The starting design is a nanobody modelled against a conserved plasmid protein from Treponema primitia.

Target sequence: MGYEIRFLDSALEDVDSIIVYLSQFYPSTPQKFLDALERCTVNLKNNPVMYALYPDNPAFRRVVLSDYLVFYKVDEEKSLVEIYRILHGSRNLSQNIPEQGSQ

Starting nanobody: QVQLQESGGGLVAAGGSLRLSCAASGNLGNALLMGWYRQAPGKERELVASIARNGELIYADSVKGRFTISRDNAKNTVYLAMASLKPEDTAVYYCAALVLTYTLSGDTRLSAEFYWGQGTQVTVSS

The predicted pose of the binder on its target:
Amino acid sequence: MGYEIRFLDSALEDVDSIIVYLSQFYPSTPQKFLDALERCTVNLKNNPVMYALYPDNPAFRRVVLSDYLVFYKVDEEKSLVEIYRILHGSRNLSQNIPEQGSQ
Amino acid sequence: QVQLQESGGGLVAAGGSLRLSCAASGNLGNALLMGWYRQAPGKERELVASIARNGELIYADSVKGRFTISRDNAKNTVYLAMASLKPEDTAVYYCAALVLTYTLSGDTRLSAEFYWGQGTQVTVSS
Repeated sequence: MGYEIRFLDSALEDVDSIIVYLSQFYPSTPQKFLDALERCTVNLKNNPVMYALYPDNPAFRRVVLSDYLVFYKVDEEKSLVEIYRILHGSRNLSQNIPEQGSQ
Repeated sequence: QVQLQESGGGLVAAGGSLRLSCAASGNLGNALLMGWYRQAPGKERELVASIARNGELIYADSVKGRFTISRDNAKNTVYLAMASLKPEDTAVYYCAALVLTYTLSGDTRLSAEFYWGQGTQVTVSS
């Protein structure tokens, strides 16, 4: 039985902002990002600890998706992967990474 | 089936104004963004302006300061007010809506689908 994937509201807002930003390029650009994110979620369902701990804040694990970084936590008790943030790799990560494991 | 219906195109002299409207129906009321793209003869379709569900606005550099996008959520309708029109604004203007939908991952929104209107011609004469 695999893990369930849950995007926190902050991560959903990140996805929305990314897709809106990418929509200014080609119409296919938003879907290309989402295809990569979908492959990431499939991997996380099958192996939630597949990606490395984030060295600057090991409460999180980090996935690299092209120019973006996906930050998540694993709740083994609930068999749940919580995706907290999806940030452009050029951003100041120390100011944008949440410190709490809220919804 | 018709999900986006544009109106308001036409012929206008350079320096003139037009207002385009696009009414959305069905599940398009929950679109992540709605907006306008245009395609001139022999060119690729390009973004003109969009308004996201959270209110974020994007304008192409070529139209900033001249065009204004707005949305009436009660009517599921998006408007493009075009002022100071130039001959290079001549194109077919398409209303677009981008909808995020579930994938097999439960509550995860992992697919973006663009819905397009039929297009309305805008012609700016010099």

Numbering runs sequentially along each chain, with no antibody scheme. All structures and outcomes here come from computation, and no affinity has been measured.

The binder's Leu32 and Leu33 (CDR1) and Ala52 and Ile58 (CDR2) gather around Val20 on a target helix, while Arg53 forms a salt bridge with target Asp16. In CDR3, Leu98 meets target Ile19, Leu100 and Leu110 lie against a second helix at Leu34, Leu37 and Glu38, and Thr108 reaches Phe7 on a strand. The binder's Phe114 and framework Trp116 rest on Pro27 in a target loop.

Each trial modifies the best design so far, called the template, and is compared with it.

## Trial 1: position 114

The replacement is Phe114 to Leu, where the CDR3 ring lies against target Pro27. The design ranks lower. Leucine still reaches Pro27, but the binder shifts and its Leu32 leaves target Asp16, Ile19 and Val20. A flat ring probably seats the proline better than a branched chain does.

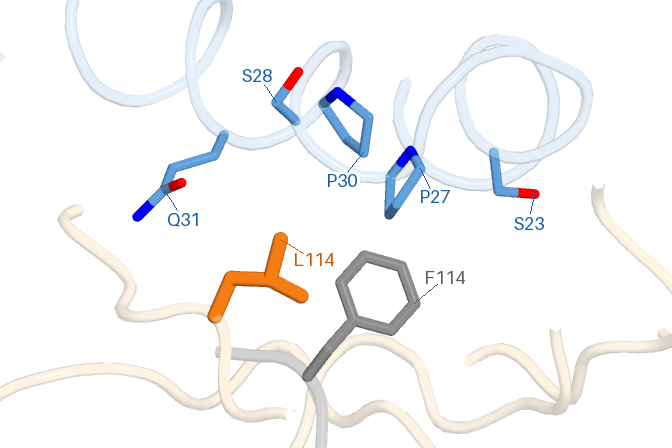
Phe114 to Leu near target Pro27 and Pro30, with the old side chain gray, the new one orange and target residues blue. Throughout, dashed lines are the polar contacts of just the one model drawn; some don't hold up in repeat predictions, and the text doesn't count them.

## Trial 2: position 114

Phe114 to Ile puts another aliphatic residue in place of the ring on target Pro27. The predicted effect is negative. Isoleucine touches Pro27 and Gln31, but framework Tyr37 loses its hydrogen bond to the backbone of target Ser23. Hydrophobicity alone seems insufficient at 114, and phenylalanine stays.

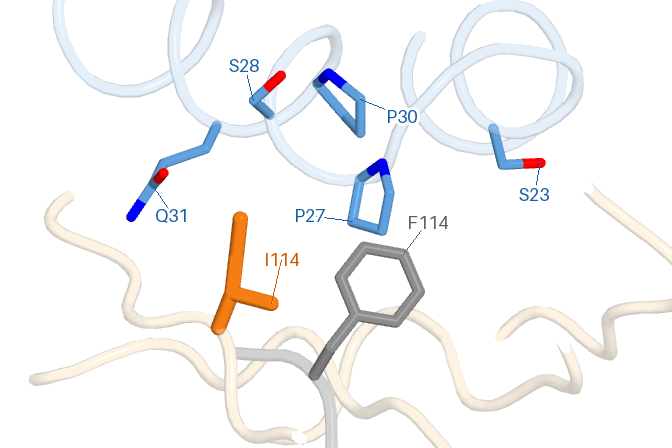
Phe114 to Ile beside target Pro27, Pro30 and Gln31.

## Trial 3: positions 109 and 110

Arg109 to His and Leu110 to Lys are made together in CDR3. The arginine has no lasting target contact, while the leucine lies against target Leu37 and Glu38. The pair is predicted to destabilize the complex. His109 hydrogen-bonds to Glu38, but Lys110 finds no stable partner. Lost nonpolar packing is a likely cause, though neither replacement is tested alone.

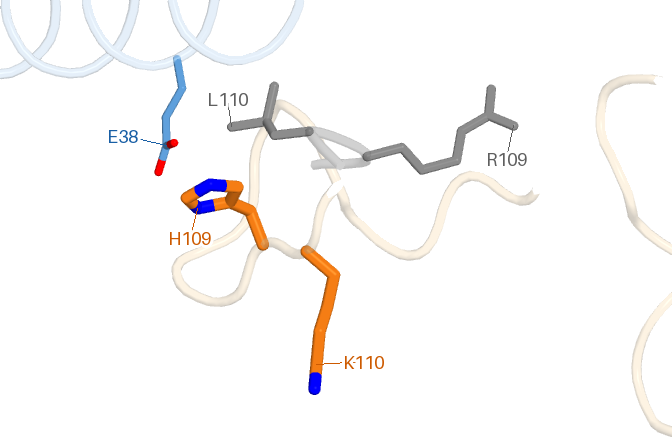
Arg109 to His and Leu110 to Lys near target Glu38, with the old binder overlaid on the new pose.

## Trial 4: positions 33 and 58

Leu33 to Gly and Ile58 to Ser alter CDR1 and CDR2 side chains that both touch target Val20. The design ranks far lower. It has no reliable placement on the target, so new contacts cannot be read. Removing so much nonpolar surface around the valine plausibly undermines the site.

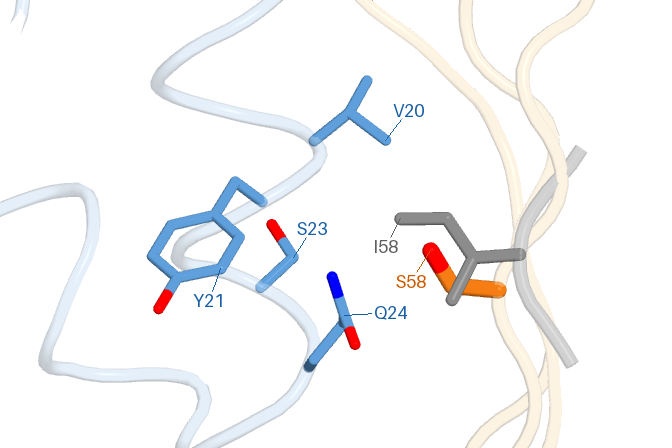
Ile58 to Ser near target Val20, Tyr21, Ser23 and Gln24.

## Trial 5: position 103

Thr103 to Ser trims a CDR3 residue that makes no persistent contact with the target. The replacement is predicted to be tolerated, with about the same rank. Serine is equally uninvolved, so the missing methyl group probably matters little. The starting design remains the template.

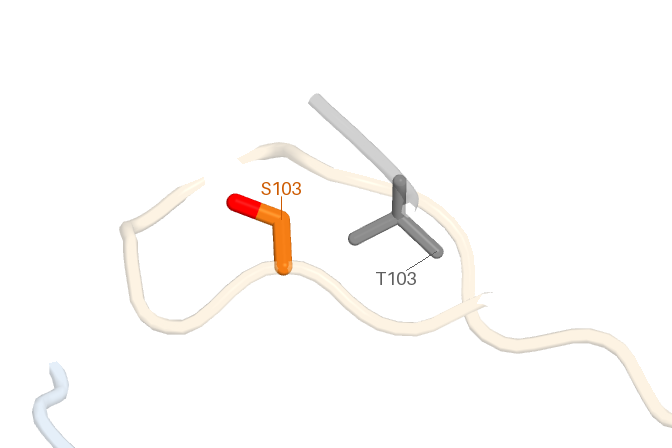
Thr103 to Ser, with the old binder overlaid on the new pose and no target residue close enough to draw.

## Trial 6: position 114

Phe114 to Tyr adds a hydroxyl to the ring on target Pro27. This is computed to be favorable, and Tyr114 enters the template. The ring stays on the proline, while binder Leu100 gains contact with target Asp16 and binder Tyr102 hydrogen-bonds to it. The hydroxyl has no evident partner, so the benefit may come from a subtle reseating of CDR3.

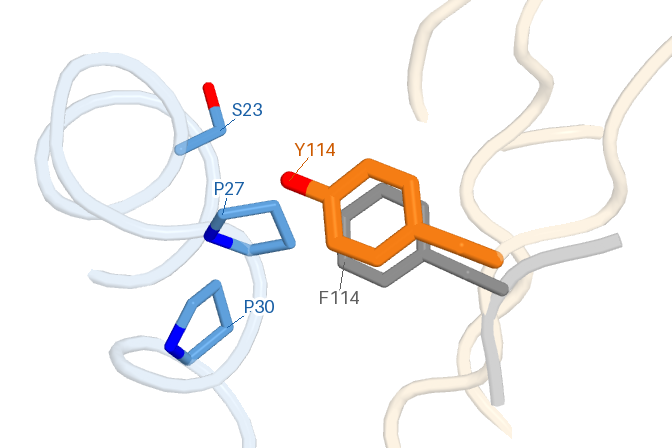
Phe114 to Tyr beside target Ser23, Pro27 and Pro30.

## Trial 7: position 110

Leu110 to Tyr enlarges a residue that now touches target Leu34 and Leu37 and makes a backbone hydrogen bond to Gln31. The predicted effect is strongly negative. Tyrosine reaches target Phe7 and Leu37 but gives up Leu34 and the hydrogen bond, and CDR1 loses contact with target Val20. The ring appears too bulky for the leucine's place.

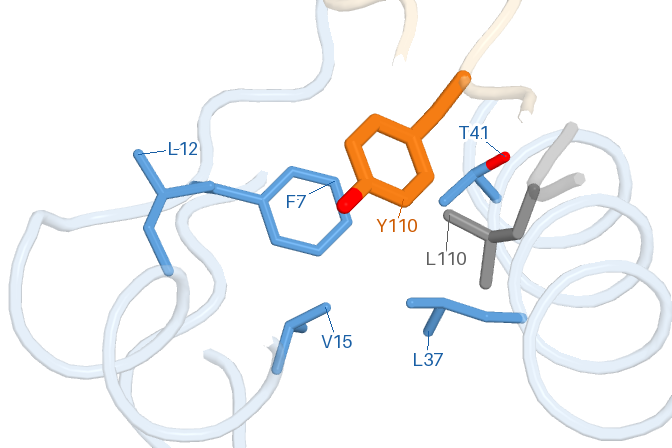
Leu110 to Tyr near target Phe7, Leu37 and Thr41, with the old binder overlaid on the new pose.

## Trial 8: positions 32, 50 and 114

This trial combines Leu32 to Ile, Ser50 to Gln and Tyr114 to Phe. Leu32 touches target Asp16, Ile19 and Val20, Ser50 in CDR2 has no regular partner, and Tyr114 covers target Pro27. The combination is predicted to be highly damaging. No dependable pose emerges. Phenylalanine is compatible with docking in the starting design, so crowding by Gln50 is one possibility, but the cause is not isolated.

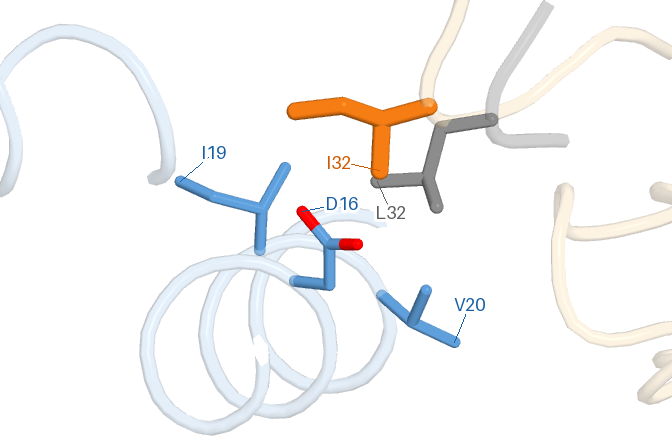
Leu32 to Ile beside target Asp16, Ile19 and Val20.

## Trial 9: position 111

Ser111 to Arg lengthens a CDR3 side chain that only grazes target Gln31 and Leu34. The replacement is predicted to stabilize the complex and is carried forward. Arginine brushes the same residues just as lightly, so contacts do not explain the gain. Attraction to the nearby target Glu38 may contribute.

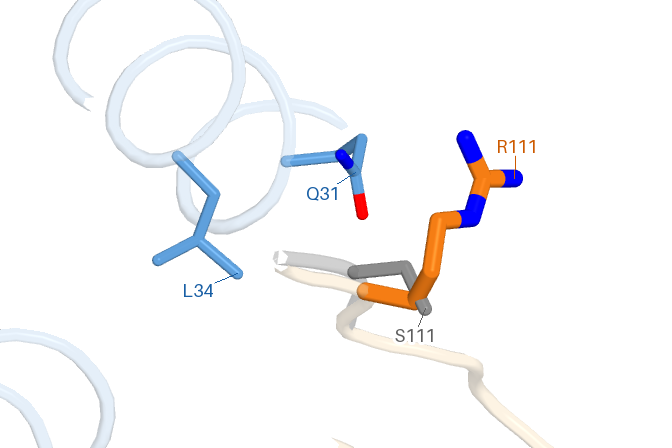
Ser111 to Arg near target Gln31 and Leu34.

## Trial 10: position 33

Leu33 to Tyr places an aromatic ring where CDR1 meets target Val20. This is computed to be very unfavorable. The binder's position becomes uncertain, which suggests that the space beside the target helix is too tight for a large ring.

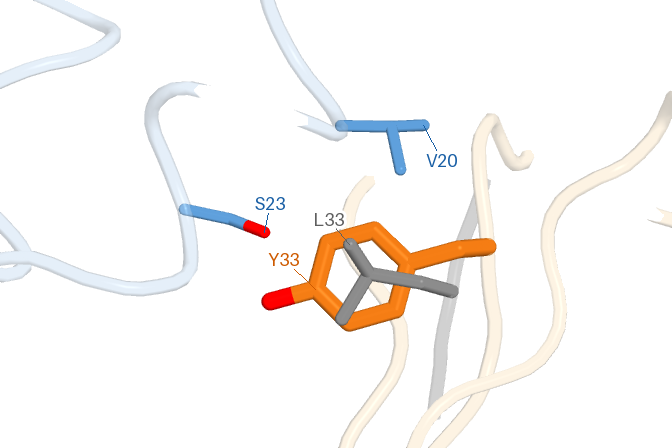
Leu33 to Tyr near target Val20 and Ser23.

## Trial 11: position 100

Leu100 to Tyr changes a CDR3 residue now resting against target Asp16 and Ile19. The design ranks much lower. Tyrosine only skims Val15 and Asp16, and farther along the loop, binder Asp107 loses its salt bridge to target Lys45 and binder Thr108 leaves target Thr41. In this template, the ring seems to displace CDR3.

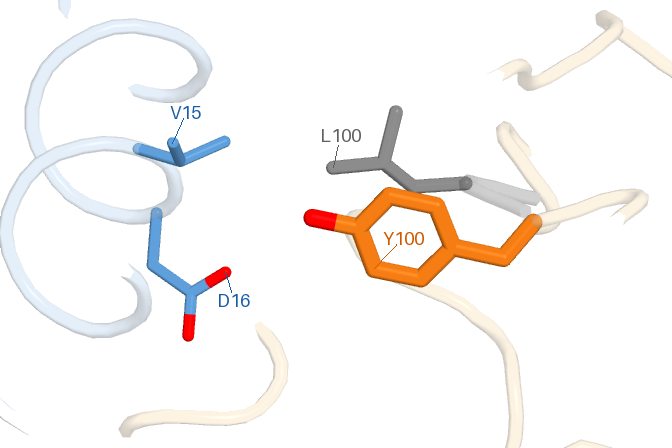
Leu100 to Tyr near target Val15 and Asp16, with the old binder overlaid on the new pose.

## Trial 12: positions 58, 102 and 108

The replacements are Ile58 to Phe, Tyr102 to Arg and Thr108 to Ile. Ile58 touches target Val20, Tyr102 touches target Leu12 and Val15 and hydrogen-bonds to Asp16, and Thr108 meets target Phe7 and Thr41. The set is predicted to be advantageous and joins the template.

Phe58 lies against target Gln24, Arg102 keeps Leu12 and forms a salt bridge with Asp16, and Ile108 adds target Ile5 to the threonine's partners. Binder Leu100 loses Asp16 and Ile19. Charge pairing and wider nonpolar coverage could both help, but the credit cannot be divided.

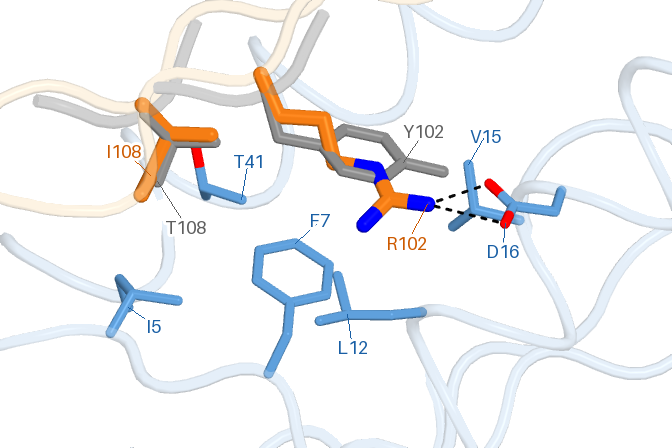
Thr108 to Ile and Tyr102 to Arg among target Ile5, Phe7, Leu12, Asp16 and Thr41.

## Trial 13: position 106

Gly106 to Asp adds an acid where the CDR3 backbone hydrogen-bonds to target Lys45. The predicted effect is neutral, and glycine stays. The backbone bond persists without a new salt bridge. Elsewhere, binder Arg102 gains a hydrogen bond to the backbone of target Leu12, while Arg111 loses the salt bridge it has by now formed with target Glu38. These changes may offset each other.

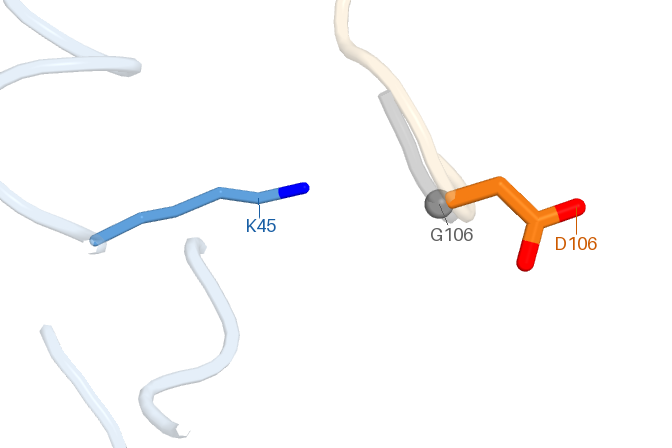
Gly106 to Asp beside target Lys45.

## Trial 14: positions 33 and 100

Leu33 to Val is paired with Leu100 to Tyr. In the template, these leucines touch target Val20 and Leu34, respectively. The design ranks higher, and both replacements are kept. Val33 holds Val20, while Tyr100 spans target Val15, Ile19 and Leu34, linking the two helices. Framework Tyr37 and Trp116 gain contact with target Pro27, though binder Arg53 loses its salt bridge.

The same tyrosine ranks far lower in trial 11, so its surroundings matter. The smaller Val33 may make room for it, or the replacements from trial 12 may have repositioned the loop.

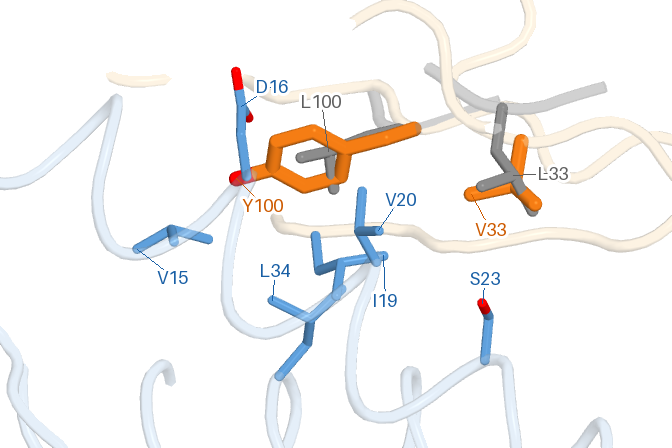
Leu33 to Val and Leu100 to Tyr near target Val15, Ile19, Val20 and Leu34.

## Trial 15: position 108

Ile108 to Val shortens the side chain lying on target Ile5, Phe7 and Thr41. The rank is essentially unchanged. Valine keeps the same partners, so either branched nonpolar residue seems adequate. The template retains isoleucine.

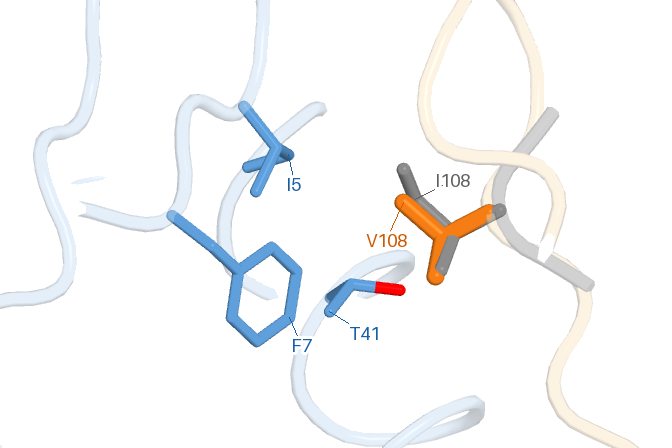
Ile108 to Val against target Ile5, Phe7 and Thr41.

## Trial 16: position 100

Tyr100 to Lys puts a flexible, charged chain in place of the ring touching target Val15, Ile19 and Leu34. This is computed to be unfavorable. Lysine keeps Ile19 and pairs with target Asp16, but binder Arg102 loses both Asp16 and Leu12. The new salt bridge seems merely to displace an existing one, at the cost of nonpolar packing.

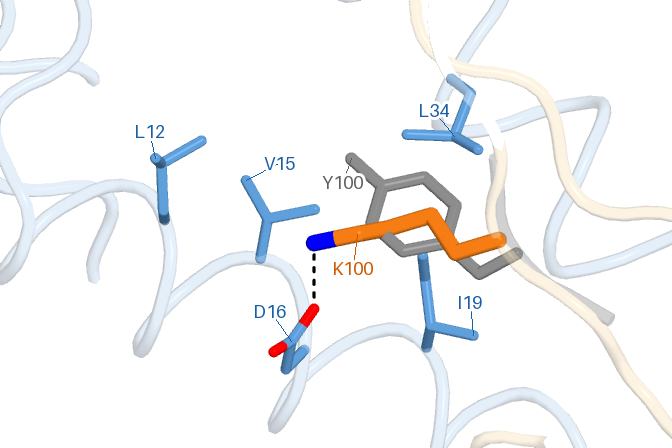
Tyr100 to Lys among target Val15, Asp16, Ile19 and Leu34.

## Trial 17: position 32

Leu32 to Ile moves the branch point of a side chain touching target Ile19 and Val20. It is predicted to be tolerated, with no clear gain, so leucine stays. Isoleucine keeps both partners and adds target Asp16. This makes it a less likely cause of the result in trial 8, although the template differs.

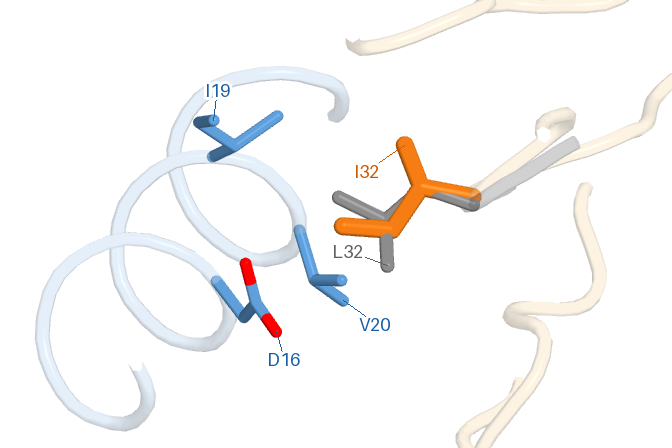
Leu32 to Ile near target Asp16, Ile19 and Val20.

## Trial 18: positions 102 and 110

Arg102 to Glu accompanies Leu110 to Ala. The arginine touches target Leu12 and pairs with Asp16. The leucine covers target Leu34, Leu37 and Glu38, with backbone hydrogen bonds to Gln31 and Glu38. The pair is predicted to destabilize the complex. Glu102 disengages, Ala110 keeps only the bond to Gln31, and binder Tyr100 loses Val15 and Leu34. Charge repulsion and lost packing are both plausible causes.

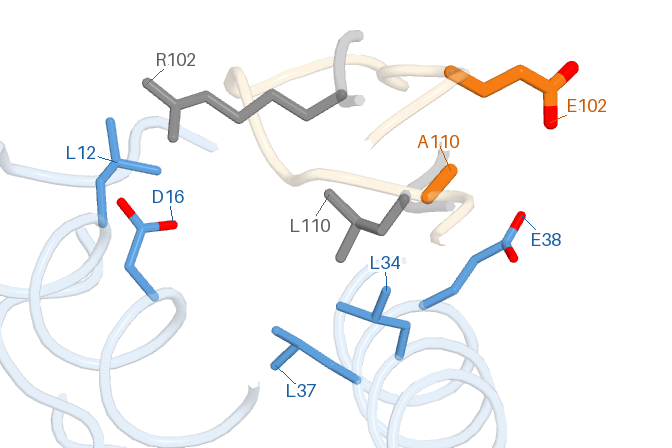
Arg102 to Glu and Leu110 to Ala near target Leu12, Asp16, Leu34, Leu37 and Glu38.

## The resulting design

The best design is the one from trial 14, which ranks far higher than the start and has a confidently predicted interface. It carries Val33, Phe58, Tyr100, Arg102, Ile108, Arg111 and Tyr114.

Final sequence: QVQLQESGGGLVAAGGSLRLSCAASGNLGNALVMGWYRQAPGKERELVASIARNGELFYADSVKGRFTISRDNAKNTVYLAMASLKPEDTAVYYCAALVYTRTLSGDIRLRAEYYWGQGTQVTVSS

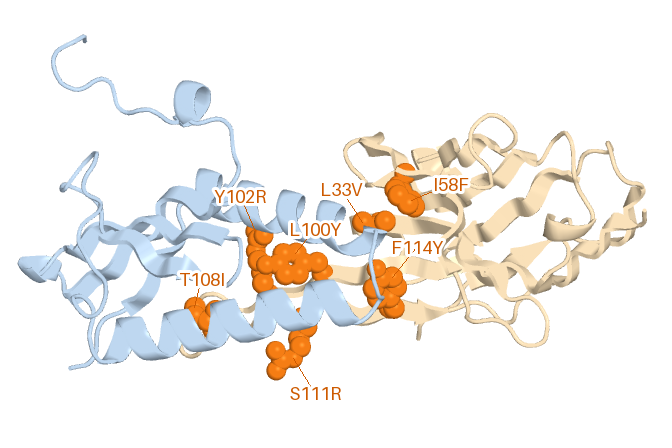
The final complex, with the target pale blue, the binder pale orange and side chains that differ from the start as orange spheres.

## What the target wants

The predictions favor broad nonpolar coverage with closely matched sizes. Around target Ile19 and Val20, that means leucine or isoleucine at binder position 32 and a modest aliphatic residue at 33. Target Pro27 suits an aromatic ring at 114, preferably tyrosine. The second helix suits leucine at 110, and the Ile5 and Phe7 strand accepts isoleucine or valine at 108. Tyrosine at 100 can link the helices, but is favored only in the design that also has Val33, Phe58, Arg102 and Ile108.

The best model also matches the target's charges, with binder Arg102 on Asp16, Arg111 on Glu38 and Asp107 on Lys45.

The predictions argue against tyrosine at 33 or 110, leucine or isoleucine at 114, and lysine at 100. Designs that strip the side chains around Val20, shrink or charge 110, or put an acid at 102 also rank lower, though those changes are tested only in combination.